The starting design was an antibody Fv modelled against a TusA family sulfurtransferase from Actinomycetota. All structures and outcomes here were computed rather than measured, so every verdict on binding is a prediction drawn from a modelled interface.

Target sequence: MADQTLDITGVLCPLTWVKTKIALERLAPGDVLTVRCPAGEALENVPRSAVEAGHEVALDGHLVRIVRR

Starting design: VH: QVQLVQSGAEVKKPGASVKVSCKAFGYDITYDIIHWVRQAPGQGLEWVGWILPLINFTRYAQKFQGRVTMTRDTSISTAYMELSRLRSDDTAVYYCAREPVSGDQYLDSWGQGTMVTVSS VL: DIQMTQSPSSVSASVGDRVTIACQASQYVDSFVNWYQQRPGKAPQLLIYKASTLYSGVPSRFSGSGSGTDFTLTINSLQPEDFATYYCQQYYGDTATFGGGTKLEIK

This is the structural model for those sequences.
Amino acid sequence: MADQTLDITGVLCPLTWVKTKIALERLAPGDVLTVRCPAGEALENVPRSAVEAGHEVALDGHLVRIVRR
Amino acid sequence: QVQLVQSGAEVKKPGASVKVSCKAFGYDITYDIIHWVRQAPGQGLEWVGWILPLINFTRYAQKFQGRVTMTRDTSISTAYMELSRLRSDDTAVYYCAREPVSGDQYLDSWGQGTMVTVSS
Amino acid sequence: DIQMTQSPSSVSASVGDRVTIACQASQYVDSFVNWYQQRPGKAPQLLIYKASTLYSGVPSRFSGSGSGTDFTLTINSLQPEDFATYYCQQYYGDTATFGGGTKLEIK
């Protein structure tokens, strides 16, 4: 199981989700991506979009941990 | 490794347009961001904008809005910048540069630059 | 657009000296400031990203610091190859801005 990190705190929508999606697509199922999100809209949209794409998501403050499914 | 090769020098008259190409060797530009940065003779660097080829999404510096168009052809791993209604103060070397999409918003590979001269 | 004010515009120094170059952003940019080196006739090269992270292959005599609006690049023990022009760049959000540059000349 490989873990990767992505910092999008300096990124605006829609690139917050686009960058996350690309990073997830480069992983294998079961791998973990930890995303450091900016406050506000992205911290709502990135977890929601990841769940809608079928992944498992856990929040820890501004960290969004995504298990690729 | 990553190599960005730009088209050759251009000489244009005021009012014309120029289109500069940036071809990537050693990787597929589809999933990265390509920036364009210019430098007038003896002057500093000036950011023009970027394109994300995957979704054909662009952002331009406010100064260039309405005059610049960035496009791409992912089948040949090439990005383009077109600047219209040229004037003499557009004379500059135009660079393309790569931002890895999963990186921390930095430009790690630069093309060799394309000199564009605008003179009557 | 966010303005980046870079100072000094030029500096004369000797091999072995320590040099500090400053950049100030017109508004908050968190730590999203990069530093580039440009030798005459060459494209810029990345030195430091996210204010303080040294890019792969860059000598450890280069260091960066700052957050928010105030940023510095420090070069310890200048080498002959360090005489070049240095640019800061903010890239916070979806647009970027370069500072005016600092030309580092041999004394």
């Amino acid at each position: 199981m490989a873990d990767q990190t992505l910092d999008i705190t300096g990124v605006l929508c829609p690139l917050t989700w686009v960058k996350t999606k690309i990073a997830l697509e480069r992983l294998a199922p079961g791998d973990v991506l930890t995303v450091r999100c900016p406050a506000g809209e992205a911290l709502e949209n990135v977890p929601r979009s990841a769940v809608e794409a079928g992944h498992e998501v856990a929040l820890d403050g501004h960290l969004v941990r995504i298990v690729r499914r | 490794q990553v190599q960005l090769v730009q088209s050759g020098a251009e000489v244009k008259k005021p009012g014309a347009s120029v289109k500069v190409s940036c071809k990537a060797f050693g990787y597929d530009i589809t999933y990265d961001i390509i920036h364009w940065v210019r430098q007038a003779p003896g002057q500093g660097l000036e950011w023009v904008g970027w394109i994300l080829p995957l979704i054909n999404f662009t952002r331009y510096a406010q100064k260039f809005q309405g005059r610049v168009t960035m496009t791409r052809d992912t089948s040949i791993s090439t990005a383009y910048m077109e600047l219209s209604r040229l004037r003499s103060d557009d004379t500059a070397v135009y660079y393309c540069a790569r931002e890895p999409v999963s990186g921390d918003q930095y430009l790690d590979s630069w093309g060799q630059g394309t000199m564009v001269t605008v003179s009557s | 657009d966010i303005q980046m004010t870079q100072s000094p515009s030029s500096v004369s120094a000797s091999v072995g000296d320590r040099v500090t170059i400053a950049c100030q952003a017109s508004q908050y940019v968190d730590s999203f400031v990069n530093w580039y080196q440009q030798r005459p006739g060459k494209a810029p090269q990345l030195l430091i990203y996210k204010a303080s992270t040294l890019y792969s292959g860059v000598p450890s005599r280069f260091s960066g610091s700052g957050s928010g609006t105030d940023f510095t690049l420090t070069i310890n023990s200048l080498q002959p190859e360090d005489f070049a022009t240095y640019y800061c760049q903010q890239y916070y959000g979806d647009t970027a801005t370069f500072g005016g540059g600092t030309k580092l000349e041999i004394k």

With residues numbered sequentially along each chain, the site comprised a target strand carrying Asp7, a loop from Thr9 to Leu12, and a helix from Pro14 to Arg26. Along the helix, heavy-chain Phe57 covered Pro14 and Leu15, Trp50 met Leu15, Leu52 met Val18, and Tyr31, Leu54 and Val101 surrounded Ile22. Heavy-chain Glu99 formed a salt bridge with target Lys19, and light-chain Lys50 formed another with target Asp7. Heavy-chain Gln105 and light-chain Phe32, Tyr92, Gly93 and Asp94 held the loop.

The first mutant, light-chain F32N + K50Y, ranked far worse than the start. It removed both the ring lying against target Thr9 and Gly10 and the charge paired with Asp7. No reliable pose emerged to show what the replacements did.

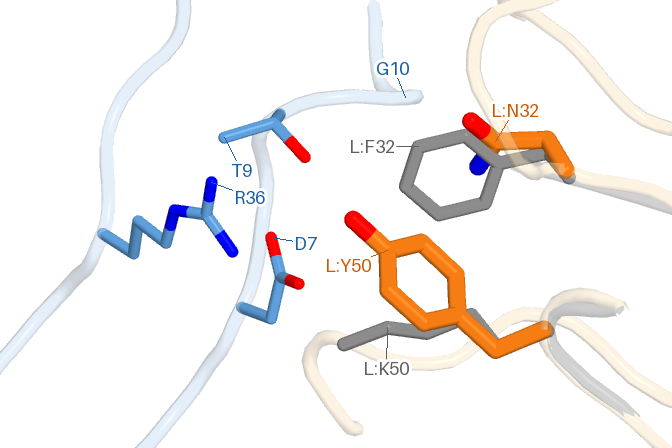
Light-chain F32N + K50Y is laid onto the earlier pose near target Asp7, Thr9 and Gly10, with old side chains gray, new ones orange and target residues blue. These views use one predicted model apiece and draw its polar contacts as dashes; some don't hold up in repeat predictions, and the text doesn't count them.

Heavy-chain V101Q + light-chain G93H was predicted to diminish binding sharply. Valine had rested against target Lys19 and Ile22, while glycine shared a backbone hydrogen bond with Gly10. Polar glutamine may have suited the helix poorly, but the mutant could not be placed with confidence.

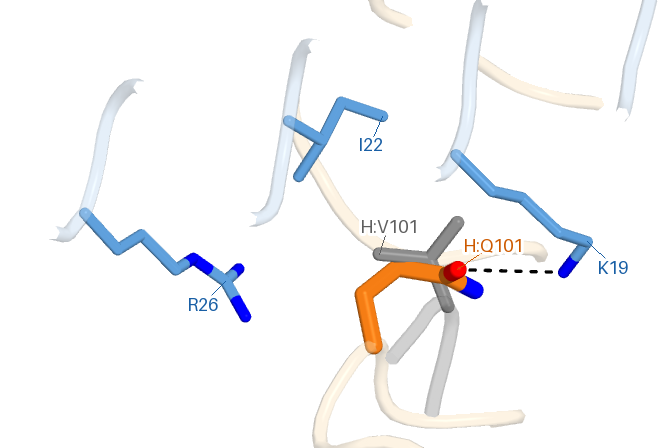
Heavy-chain V101Q is shown beside target Lys19, Ile22 and Arg26.

Heavy-chain Y31D + E99Y also ranked far worse than the start. One swap put a charge where a ring had covered target Ile22, and the other removed the acid paired with Lys19. Either could explain the lack of a dependable pose.

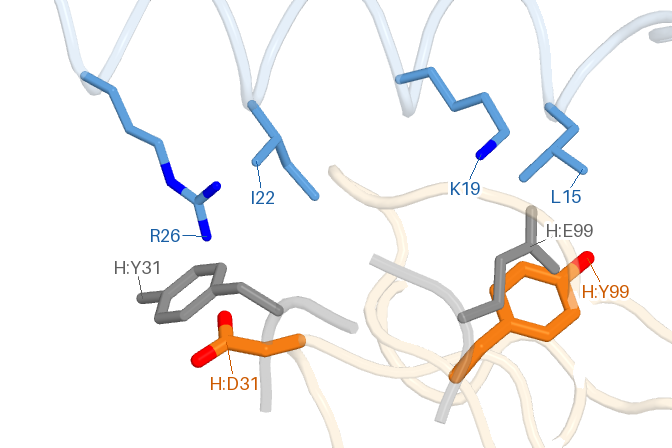
Heavy-chain Y31D + E99Y appears with target Leu15, Lys19 and Ile22.

With heavy-chain Q105L + light-chain F32Q, predicted binding diminished greatly. Leucine could not supply the side-chain hydrogen bond that Gln105 had made to the target's Gly10 backbone, and the ring against Thr9 and Gly10 was gone too. The new contacts were uncertain.

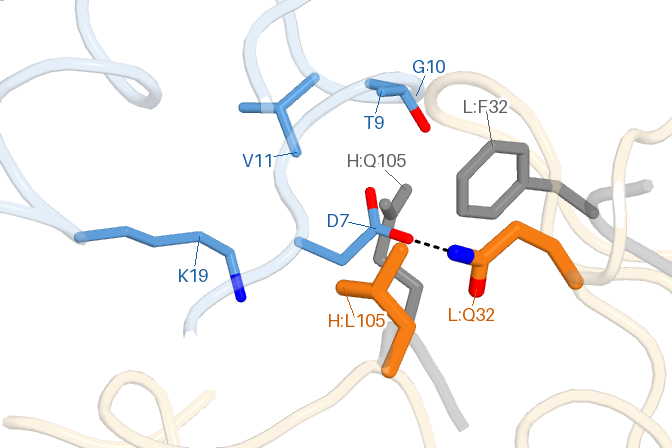
Target Thr9, Gly10 and Val11 are drawn around heavy-chain Q105L + light-chain F32Q.

Heavy-chain Y31F + light-chain D94W ranked far worse. Phenylalanine retained the ring that had met target Ile22, whereas tryptophan added considerable bulk beside Leu12. Crowding at the loop was a plausible cause, though no trustworthy pose confirmed it.

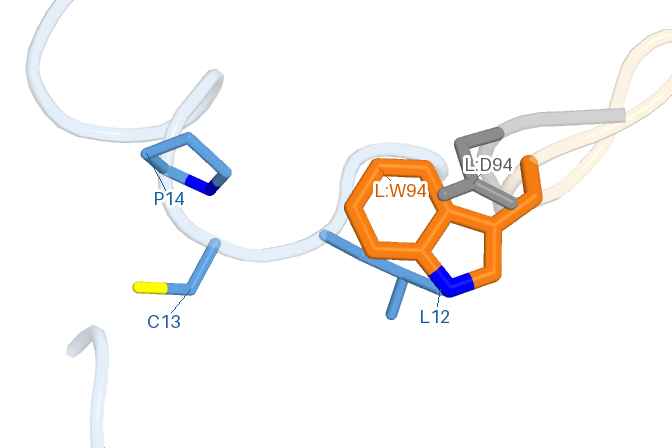
Light-chain D94W is shown near target Leu12, Cys13 and Pro14.

Heavy-chain F57M + light-chain G93K was predicted to boost binding. Flexible, nonpolar methionine preserved the contacts with target Pro14 and Leu15. Lysine kept the backbone hydrogen bond to Gly10 and also reached Leu12, probably through the hydrocarbon stretch of its side chain. That extra packing may have helped, although the swaps were not tested separately. Both were carried forward in the best design so far.

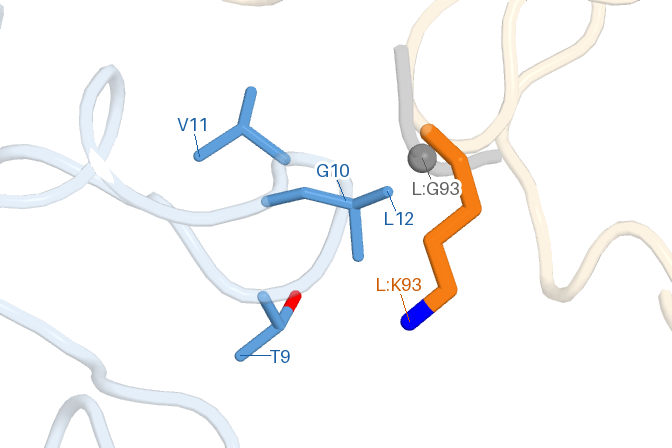
Light-chain G93K appears along the target loop from Thr9 to Leu12.

Against this new baseline, heavy-chain I33T + light-chain K50T ranked far worse. Isoleucine had only grazed target Leu15 and Lys19, so losing the lysine's salt bridge to Asp7 seemed the likelier cause. The model offered no firm placement.

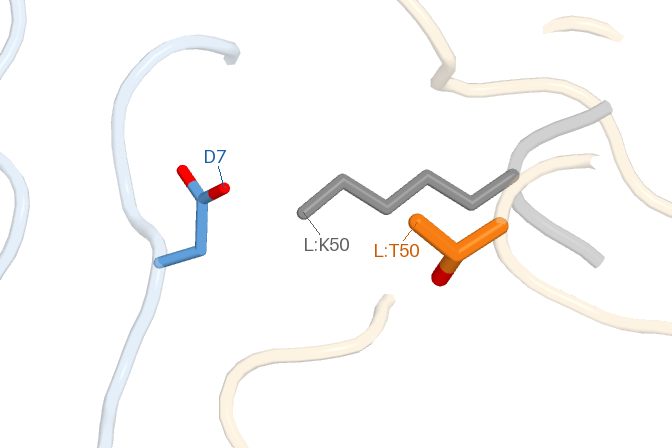
Light-chain K50T is shown with target Asp7.

Predicted binding diminished steeply for heavy-chain V101D + light-chain Y92L. In the best design so far, Val101 lay against target Lys19 and Ile22 and hydrogen-bonded to Lys19 through its backbone, while Tyr92 covered Gly10. Burying an acid or losing the flat ring could each have been costly, but the pose was unresolved.

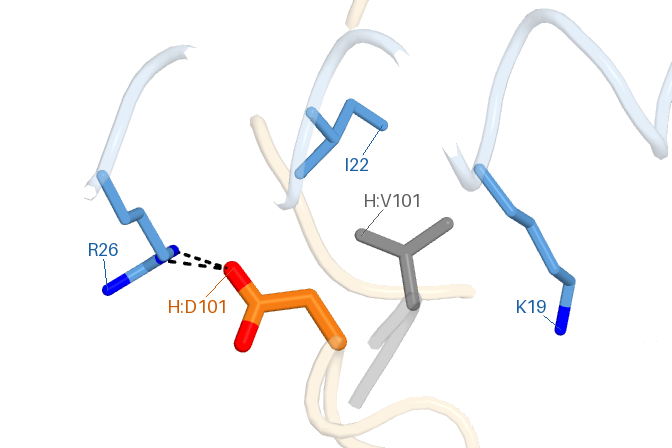
Heavy-chain V101D is drawn among target Lys19, Ile22 and Arg26.

Heavy-chain Q105S + light-chain D94N ranked far worse. Asparagine stayed against target Leu12, gained a hydrogen bond to its backbone and reached Leu15. A close approach of like charges, heavy-chain Asp104 and target Asp7, also disappeared. However, the short serine made no lasting target contact, suggesting that glutamine's hold on Gly10 and Val11 outweighed those gains.

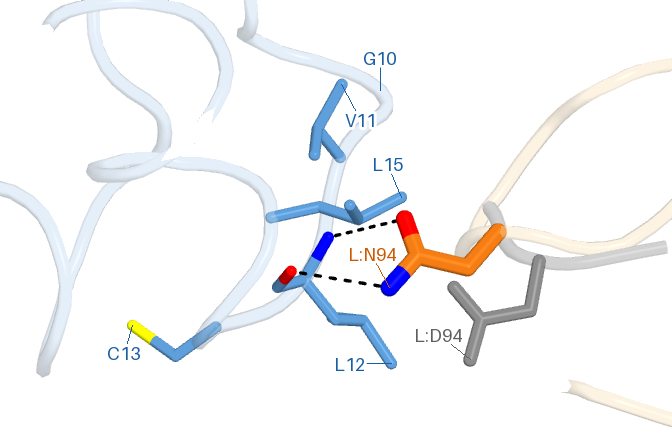
Light-chain D94N appears beside target Gly10, Leu12 and Leu15.

At the same positions, heavy-chain Q105W + light-chain D94I was predicted to diminish binding severely. Two polar residues touching target Gly10, Val11 and Leu12 became hydrophobic, and no convincing pose resulted. Tryptophan probably could not reproduce glutamine's hydrogen-bond geometry.

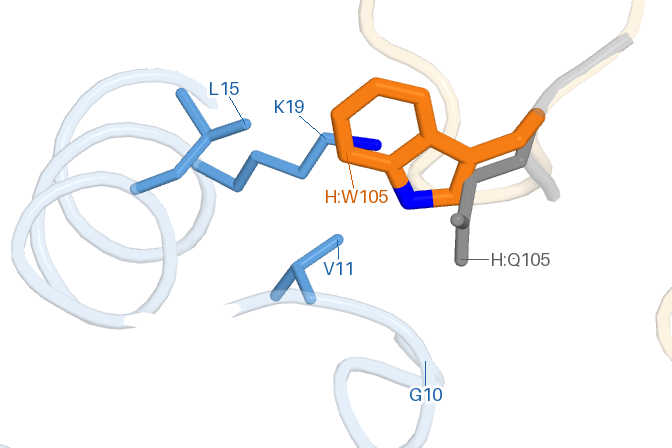
Heavy-chain Q105W is overlaid on the earlier pose near target Gly10, Val11 and Lys19.

Heavy-chain L54V + V101E ranked far worse than the best design so far. Glutamate kept contact with target Ile22 and formed a salt bridge with Arg26, but gave up both interactions with Lys19. The shorter Val54 hardly reached Ile22. Elsewhere, heavy-chain Ile55 gained contact with target Val18, while heavy-chain Gln105 lost Val11. The new contacts apparently did not repay the lost ones.

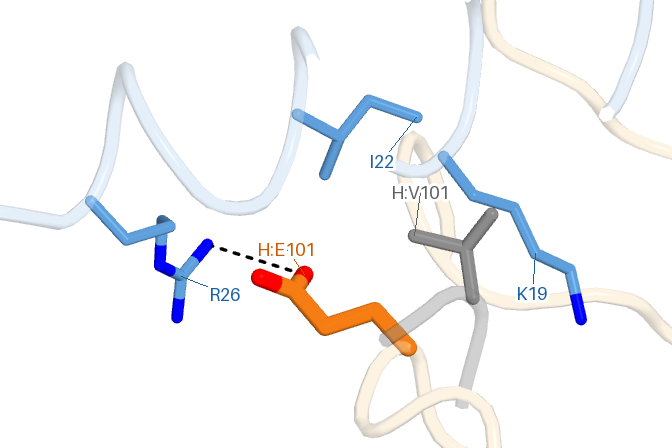
Target Lys19, Ile22 and Arg26 are shown around heavy-chain V101E.

For light-chain F32T + K93Y, the prediction was greatly diminished binding. A small, branched residue replaced the ring against target Thr9 and Gly10, and a broad ring replaced the flexible lysine beside Leu12. Without a reliable pose, the contacts could not say which mattered more.

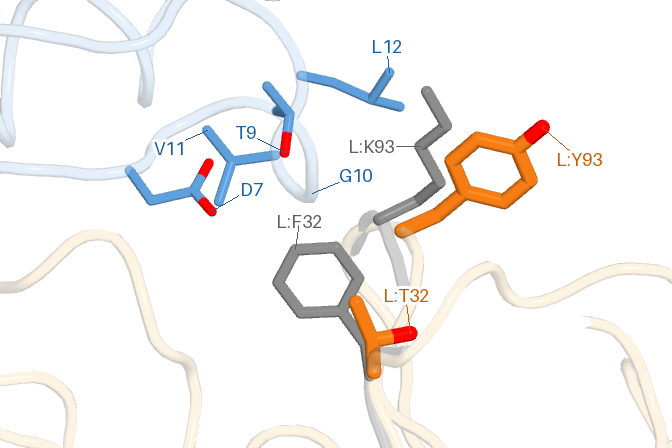
Light-chain F32T + K93Y is laid onto the earlier pose beside target Thr9, Gly10 and Leu12.

Heavy-chain M57D + light-chain K93G ranked far worse and had no credible pose. Glycine removed the side chain touching target Leu12, but the starting design had tolerated glycine there. Suspicion therefore fell on aspartate, a charge facing nonpolar Pro14 and Leu15 on the target.

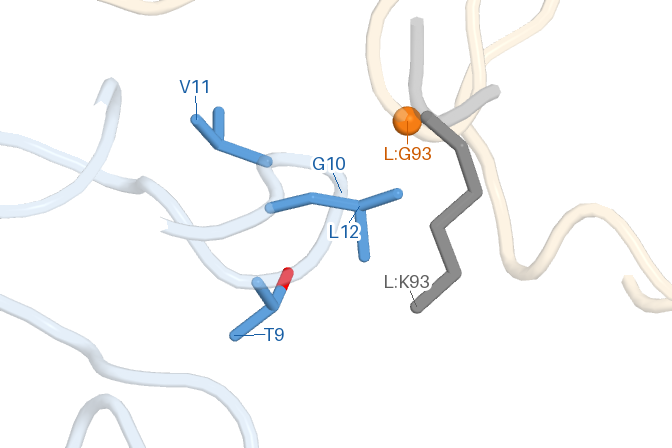
Light-chain K93G is drawn with target Gly10, Val11 and Leu12.

The mutant carrying heavy-chain Y31W + V101L ranked worse. Tryptophan still met target Ile22, and leucine touched Val18 and Ile22 but lost valine's packing and backbone hydrogen bond with Lys19. Although heavy-chain Asp104 no longer sat close to target Asp7, the result suggested that shape mattered here as well as hydrophobicity.

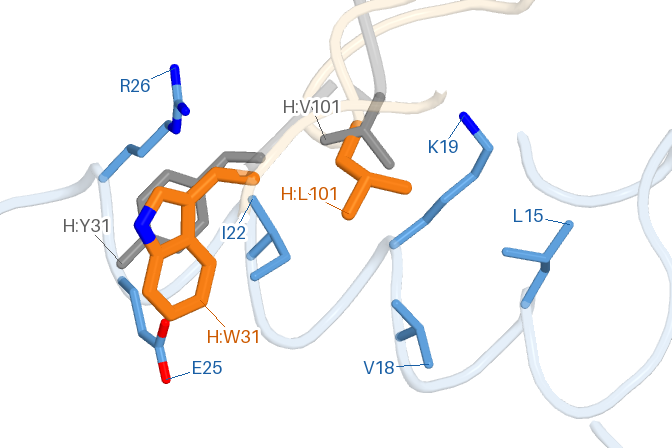
Heavy-chain Y31W + V101L appears with target Val18, Lys19 and Ile22.

Heavy-chain Y31D + light-chain K93Y was predicted to diminish binding sharply. It again took the ring away from target Ile22 and changed the residue lying against Leu12. Both swaps had appeared in earlier poorly ranked mutants, and the uncertain pose left their effects entangled.

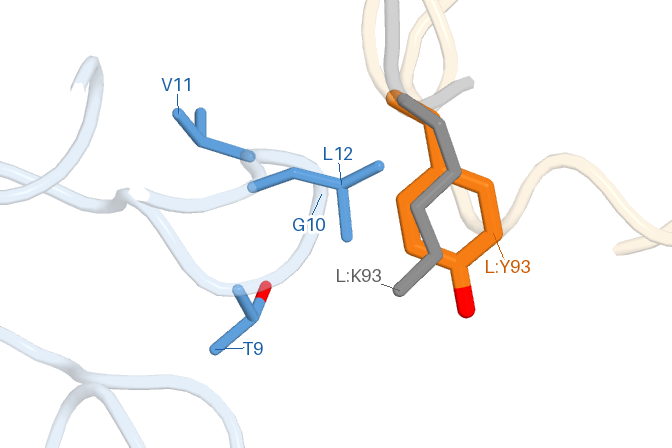
Light-chain K93Y is shown beside target Thr9, Gly10 and Leu12.

Light-chain F32N + Y92F ranked far better. Asparagine traded ring packing for a hydrogen bond to target Thr9, while Phe92 covered Gly10 without needing a hydroxyl. The heavy chain adjusted too: Ser102 reached target Ala23, and Asp104 exchanged its unfavorable approach to target Asp7 for packing and a hydrogen bond to that residue's backbone.

Both swaps joined the best design so far. F32N had fared badly alongside K50Y, which suggested that its value depended on its partners, perhaps especially on keeping light-chain Lys50.

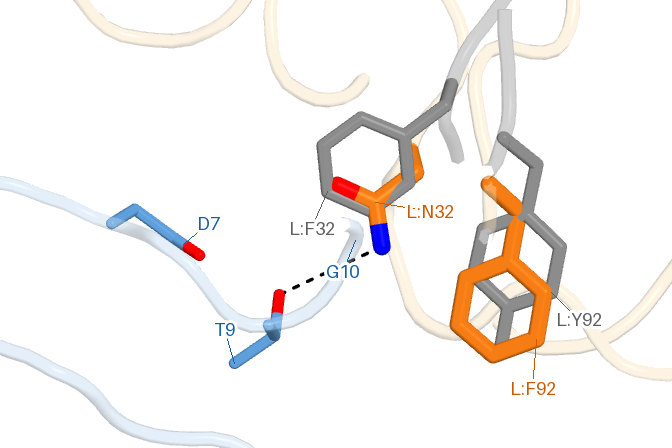
Light-chain F32N + Y92F is drawn with target Asp7, Thr9 and Gly10.

Light-chain N32F + K93G, which restored two starting residues, was predicted to diminish binding greatly. Phenylalanine lay against target Thr9 and Gly10 again without the hydrogen bond, and glycine kept its backbone bond to Gly10 but lost Leu12. Heavy-chain Val101 and Asp104 lost their hydrogen bonds to target Lys19 and Asp7, heavy-chain Ser102 left Ala23, and the like-charge approach returned. Light-chain Phe92 was evidently not enough to sustain the gains.

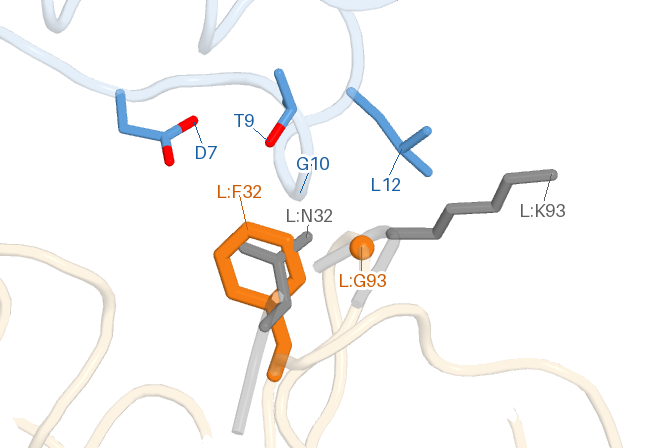
Light-chain N32F + K93G appears near target Thr9, Gly10 and Leu12.

The best design overall combined heavy-chain F57M with light-chain F32N + Y92F + G93K. It ranked far better than the start, and its interface was modelled with confidence.

Final design: VH: QVQLVQSGAEVKKPGASVKVSCKAFGYDITYDIIHWVRQAPGQGLEWVGWILPLINMTRYAQKFQGRVTMTRDTSISTAYMELSRLRSDDTAVYYCAREPVSGDQYLDSWGQGTMVTVSS VL: DIQMTQSPSSVSASVGDRVTIACQASQYVDSNVNWYQQRPGKAPQLLIYKASTLYSGVPSRFSGSGSGTDFTLTINSLQPEDFATYYCQQYFKDTATFGGGTKLEIK

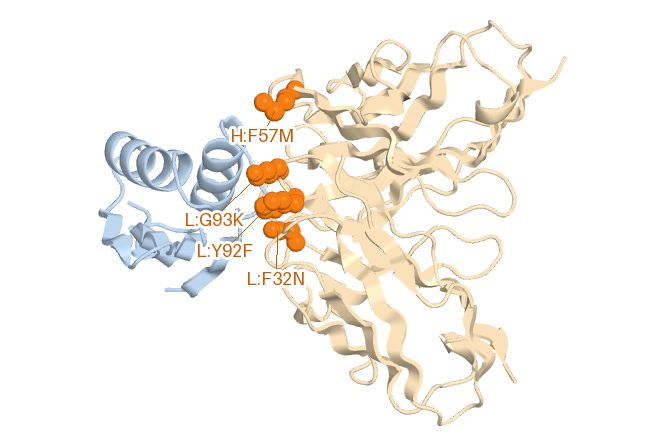
The whole final complex shows the target in pale blue, the binder in pale orange and the side chains that differ from the start as orange spheres.

At the target's strand and loop, the predictions favored well-placed polar groups: light-chain Lys50 paired with Asp7, light-chain Asn32 bonded to Thr9, and heavy-chain Asp104 and Gln105 bonded to the backbones of Asp7 and Gly10. Light-chain Phe92 supplied a flat ring over Gly10, while light-chain Lys93 and Asp94 combined backbone hydrogen bonds with packing against Leu12.

Along the target's helix, they favored nonpolar cover from the heavy chain, with Trp50 at Leu15, Met57 at Pro14, and Tyr31, Leu54 and a compact Val101 around Ile22, plus acidic Glu99 opposite Lys19. They argued against removing either salt bridge, putting acids at heavy-chain positions 31, 57 or 101, replacing heavy-chain Gln105, or adding aromatic bulk at light-chain positions 93 and 94. Because every mutant carried two swaps, each of these single-position preferences remained an inference.